Scientist: The target is a DUF317 domain-containing protein: MTIAVTAPTVPGLKPGGPIAHRDWLIGAGSPYEISGFLTAHSWSWVIDPCGTIHAASPDTRVYLGYAPDDPHADTWTVAVTGTACEPGWKAVFDSDAPVELVLDLLTAMHSRTSR

The starting antibody Fv, numbered sequentially along each chain, is: VH: EVQLVESGGGLVQPGGSLRLSCAASGFSVSVSLINWVRQAPGKGLEWVGEIFSVGRFSTTHYAESVKGRFTISRDDSKNSLYLQMNSLKTEDTAVYYCARRGITIEDILLGRIGENPWGQGTTVTVSS VL: DIVMTQTPLSLSVTPGQPASISCKSSQSLLNSLGLTQLNWVLQKPGQSPQRLIYEVSNRDSGVPDRFSGSGSGTDFTLKISRVEAEDVGVYYCMQTLKGYTFGQGTKLEIK

Colleague: All structures and binding effects here come from computation, not measurement.

Scientist: Does heavy-chain V31I raise, lower or preserve binding?

Colleague: It preserves predicted binding, so the starting design remains the baseline. In CDR-H1, valine and isoleucine both rest against target S44, W45 and V46. The extra carbon finds no new partner.

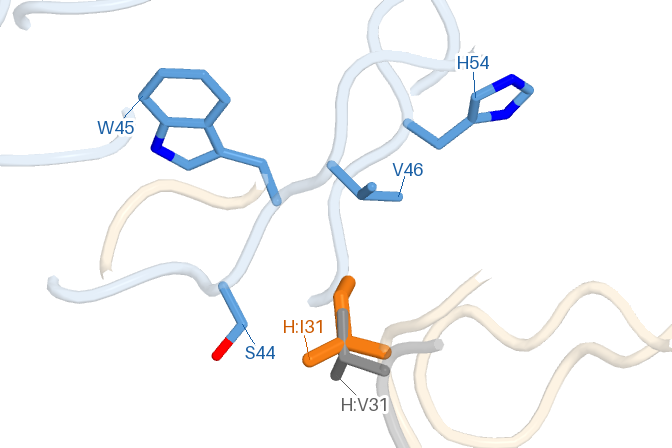
Heavy-chain V31I, with the old side chain gray, the new one orange, and target S44, W45, V46 and H54 blue. In every panel, a dashed line is a polar contact in that particular model; only those that persist from model to model count as bonds in the text.

Scientist: Does heavy-chain I108L give the target a stronger partner?

Colleague: No, an equivalent one in the model, and the baseline stands. This CDR-H3 leucine keeps target P11 and reaches W45, but heavy-chain I105 loses its backbone hydrogen bond to that tryptophan. Gains and losses may cancel.

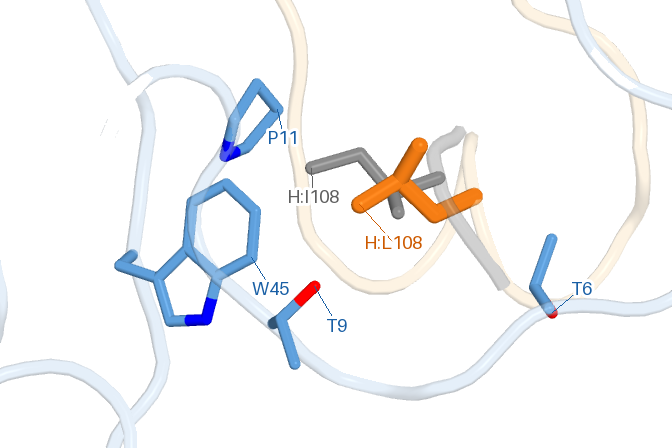
Heavy-chain I108L beside target T6, T9, P11 and W45.

Scientist: Is the mutant with heavy-chain R56F and R101D predicted to bind more strongly?

Colleague: Yes, it appears to, and it becomes the baseline. In CDR-H2, R56 hydrogen-bonds to target D59 and T60 but sits near the positive target R61. Phenylalanine gives up those bonds and removes the like-charge pairing, while staying against target T60 and T81. In CDR-H3, D101 only grazes target P49, where arginine packs. Relief of repulsion may help, but neither edit can be credited alone.

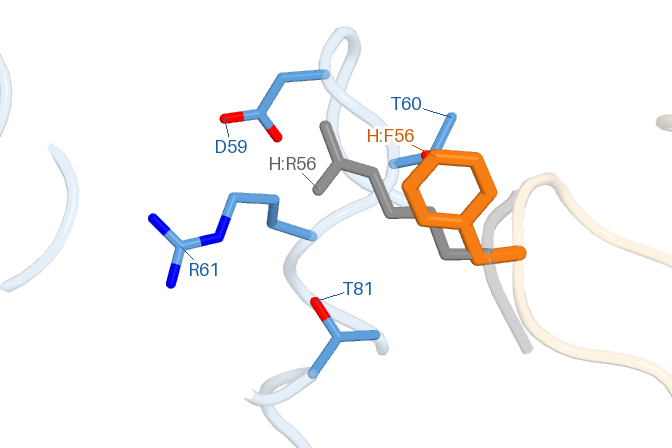
Heavy-chain R56F with target D59, T60, R61 and T81.

Scientist: Does light-chain S32D damage the interface?

Colleague: Yes, predicted binding suffers, so serine stays. This CDR-L1 serine hydrogen-bonds to the backbones of target C50 and P68. Aspartate keeps only the backbone-to-backbone bond with C50. It cannot replace the hydroxyl as a donor, and its charge probably sits poorly beside target D69.

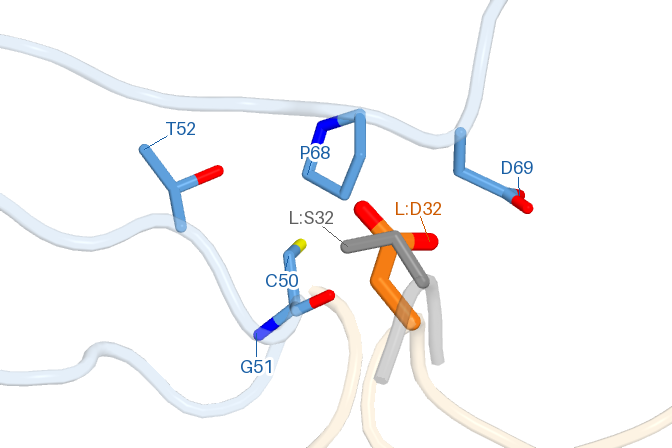
Light-chain S32D near target C50, P68 and D69.

Scientist: Does light-chain S32G make the binder less effective?

Colleague: No, it is predicted to be equally effective, and the baseline is unchanged. Glycine loses serine's side-chain contacts but keeps the backbone bond to target C50. That suggests aspartate's problem is its charge or burial more than the missing hydroxyl.

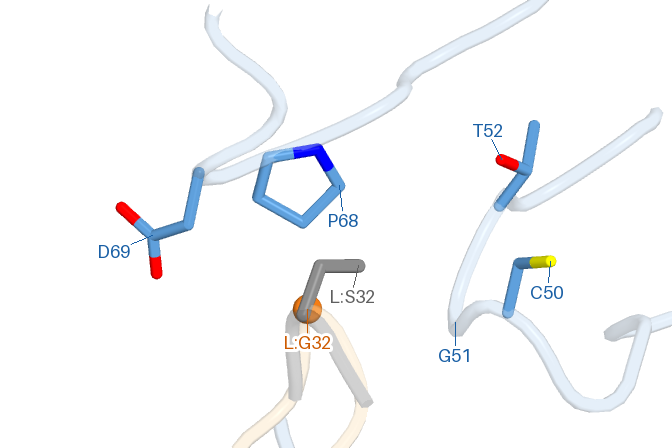
Light-chain S32G near target C50, P68 and D69.

Scientist: What does heavy-chain I103A do to binding?

Colleague: It lowers computed binding, so isoleucine stays. Both residues make the same backbone hydrogen bond from CDR-H3 to target I47, and the contacts don't explain the drop. A larger side chain may help support the loop.

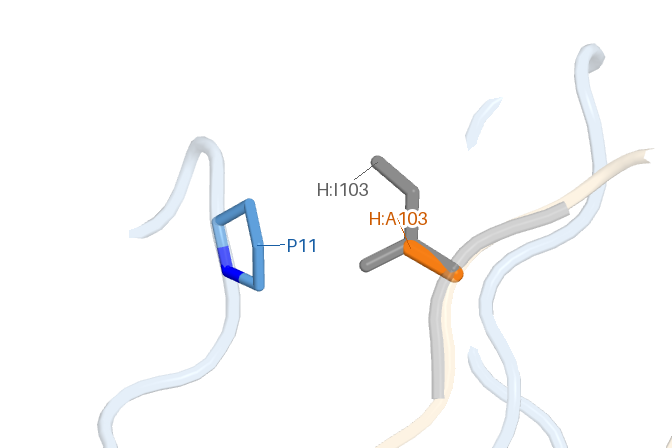
Heavy-chain I103A beside target P11.

Scientist: Does light-chain S32K make a stronger partner than the baseline?

Colleague: No, the prediction is an equivalent one, and the edit isn't kept. Lysine retains the backbone bond to target C50, trading serine's other hydrogen bonds for one to target T52 and a salt bridge with D70. The cost of desolvating and ordering a long side chain may offset them.

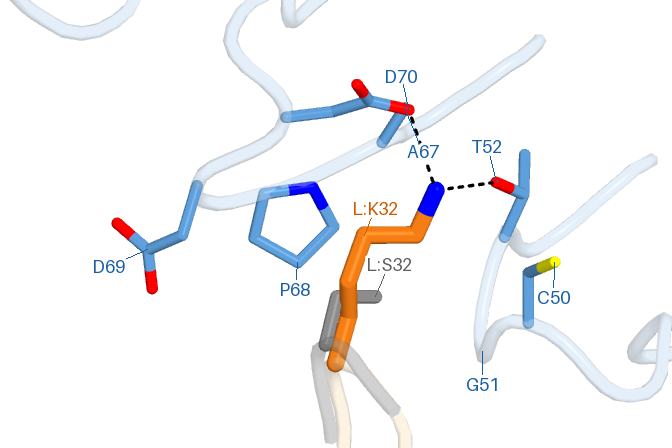
Light-chain S32K among target C50, T52, P68 and D70.

Scientist: Is the light-chain L97D mutant predicted to bind more strongly?

Colleague: No, it appears to bind more weakly, so leucine remains. Either residue at this CDR-L3 position only brushes target P49 and C50, but with aspartate, light-chain S32 loses its backbone bond to C50. A charge here may unsettle the neighboring loop.

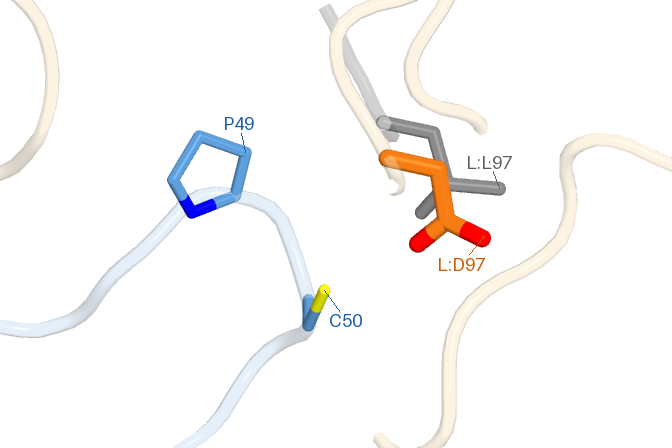
Light-chain L97D beside target P49 and C50.

Scientist: Do heavy-chain I103P and light-chain S32K together harm the interface?

Colleague: Yes, predicted binding suffers badly, and neither is kept. The mutant has no reliable placement on the target, so its contacts can't be read. Since S32K alone is tolerated, proline is the likely cause. It lacks a backbone NH and restricts loop shape, either of which could disrupt the hydrogen bond from heavy-chain position 103 to target I47.

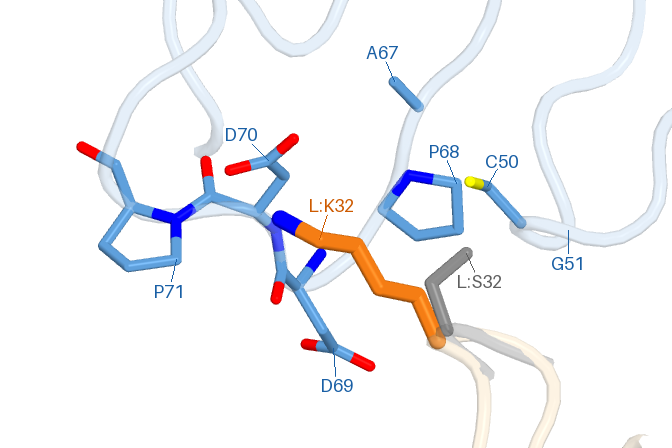
Light-chain S32K in the double mutant, overlaid on the baseline pose near target C50, P68, D69 and D70.

Scientist: Does heavy-chain I103L render the binder less effective?

Colleague: No, it is equally effective as modelled, and the baseline holds. Leucine preserves the backbone bond to target I47 and adds contact with P11. Set beside alanine, this suggests that a sizeable hydrophobic side chain matters more than its branching.

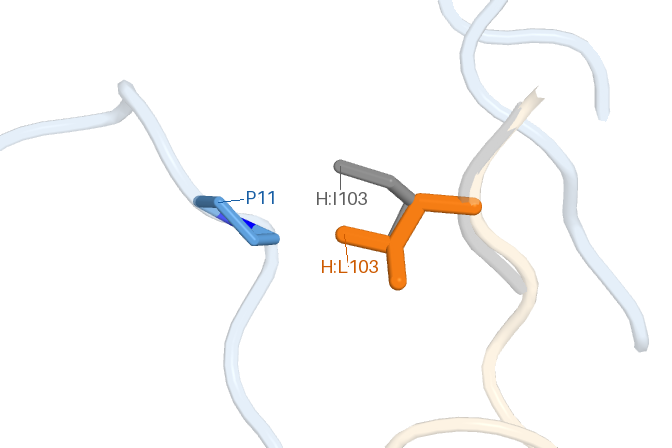
Heavy-chain I103L beside target P11.

Scientist: Does light-chain L33I raise, lower or preserve binding?

Colleague: It is expected to preserve it, and leucine stays. In CDR-L1, leucine touches target G51 and P68, while isoleucine keeps only G51. Light-chain N31 also loses touch with that glycine. Both lost contacts seem dispensable.

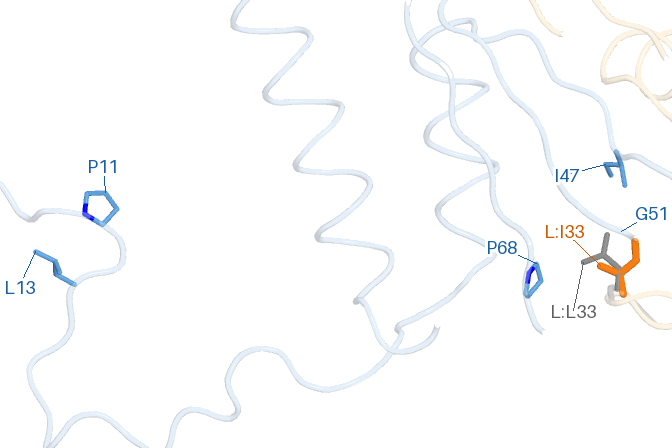
Light-chain L33I with target P11, L13, I47, G51 and P68.

Scientist: Would heavy-chain F57S give the target a stronger partner?

Colleague: No, a weaker one by prediction, so phenylalanine remains. Its ring extends from CDR-H2 across target R61, V62, Y63, A79 and T81. Serine makes no lasting contact, probably because it is too small and polar to cover this partly hydrophobic patch.

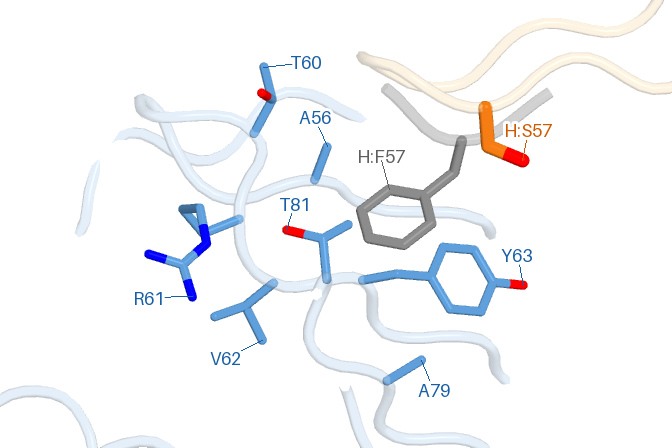
Heavy-chain F57S facing target R61, V62, Y63, A79 and T81.

Scientist: Is the heavy-chain I105N mutant predicted to bind more strongly?

Colleague: Yes, it appears to, and the edit joins the baseline. In CDR-H3, isoleucine lies against target P8 and W45 and pairs with the W45 backbone. Asparagine keeps that pairing, exchanges the P8 contact for target S44, and adds a side-chain hydrogen bond to the W45 backbone. Satisfying another polar group on this strand plausibly explains the gain.

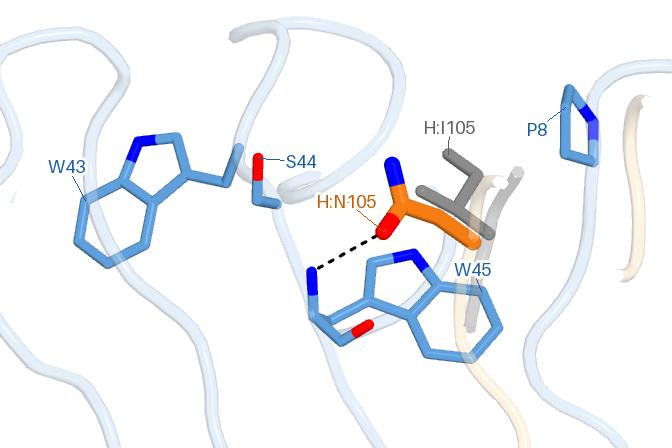
Heavy-chain I105N with target P8, W43, S44 and W45.

Scientist: Does heavy-chain F52L damage the interface?

Colleague: No, predicted binding benefits greatly, making this mutant the baseline. The CDR-H2 phenylalanine meets target D48 and H54, and leucine keeps both while adding V46. Nearby, heavy-chain F56 gains a backbone hydrogen bond with target T60 and contact with V80. The smaller side chain may let the whole loop settle more snugly.

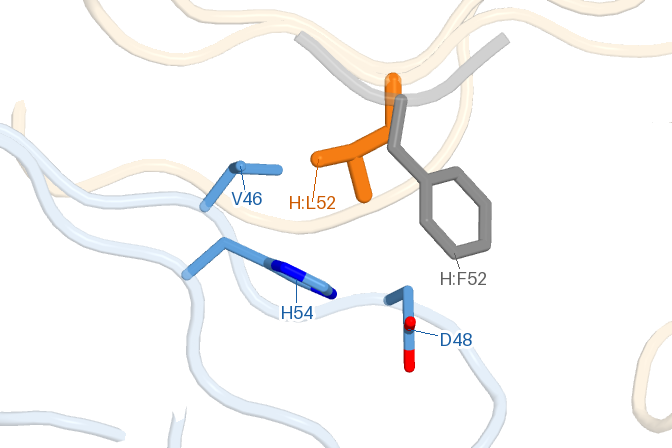
Heavy-chain F52L against target V46, D48 and H54.

Scientist: Do heavy-chain G102E and light-chain L97M together make the binder less effective?

Colleague: Yes, less effective in the model, so neither carries forward. In CDR-H3, glycine skims target I47, whereas glutamate lies against the hydrophobic target V46, a potentially costly place for a charge. Methionine loosens the contact leucine now makes with target C50, and light-chain S32 loses a hydrogen bond to target G51. Either edit could be responsible.

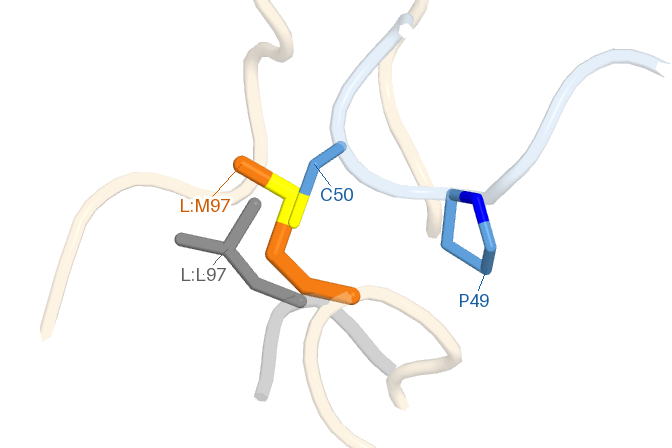
Light-chain L97M beside target P49 and C50.

Scientist: How does heavy-chain L33N affect binding?

Colleague: It lowers predicted binding sharply, and leucine stays. This CDR-H1 leucine sits against target D48 and P49. With asparagine, there is no trustworthy bound arrangement to inspect, so the loss of important nonpolar packing is only an inference.

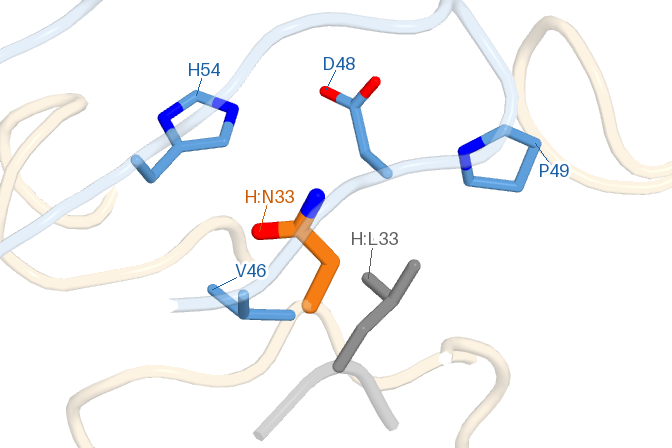
Heavy-chain L33N, overlaid on the baseline pose near target V46, D48, P49 and H54.

Scientist: Which design ranks best overall?

Colleague: The one with heavy-chain F52L, R56F, R101D and I105N. It has a confidently modelled interface and is predicted to bind far better than the start. Its sequence is: VH: EVQLVESGGGLVQPGGSLRLSCAASGFSVSVSLINWVRQAPGKGLEWVGEILSVGFFSTTHYAESVKGRFTISRDDSKNSLYLQMNSLKTEDTAVYYCARDGITNEDILLGRIGENPWGQGTTVTVSS VL: DIVMTQTPLSLSVTPGQPASISCKSSQSLLNSLGLTQLNWVLQKPGQSPQRLIYEVSNRDSGVPDRFSGSGSGTDFTLKISRVEAEDVGVYYCMQTLKGYTFGQGTKLEIK

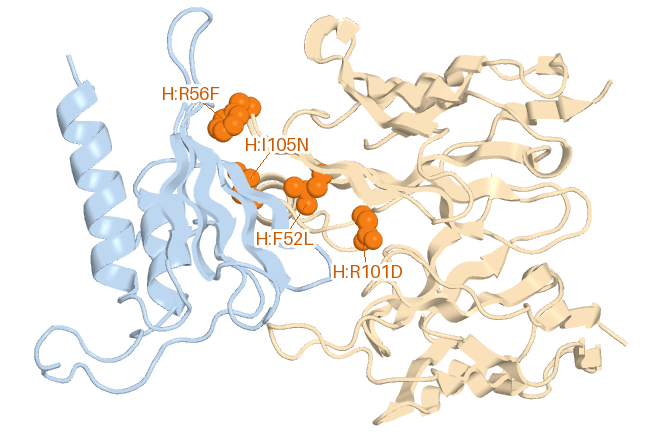
The whole final complex, with the target pale blue, the binder pale orange, and side chains that differ from the start as orange spheres.

Scientist: What does this target want from a binder?

Colleague: The predictions favor backbone pairing flanked by hydrophobic packing. CDR-H3 pairs with target W45 and I47, doing best with asparagine at heavy-chain 105 and isoleucine or leucine at 103. Leucines at heavy-chain 33 and 52 suit the surface formed by target V46, D48, P49 and H54. Phenylalanines at heavy-chain 56 and 57 cover the patch around target Y63, though the benefit of F56 is seen only alongside heavy-chain D101. Light-chain 32 bonds to the backbone of target C50 and accepts serine, glycine or lysine.

The predictions disfavor aspartate at light-chain 32 or 97, alanine and probably proline at heavy-chain 103, and small polar replacements at heavy-chain 33 or 57. Extra contacts alone, even a salt bridge, need not improve predicted binding.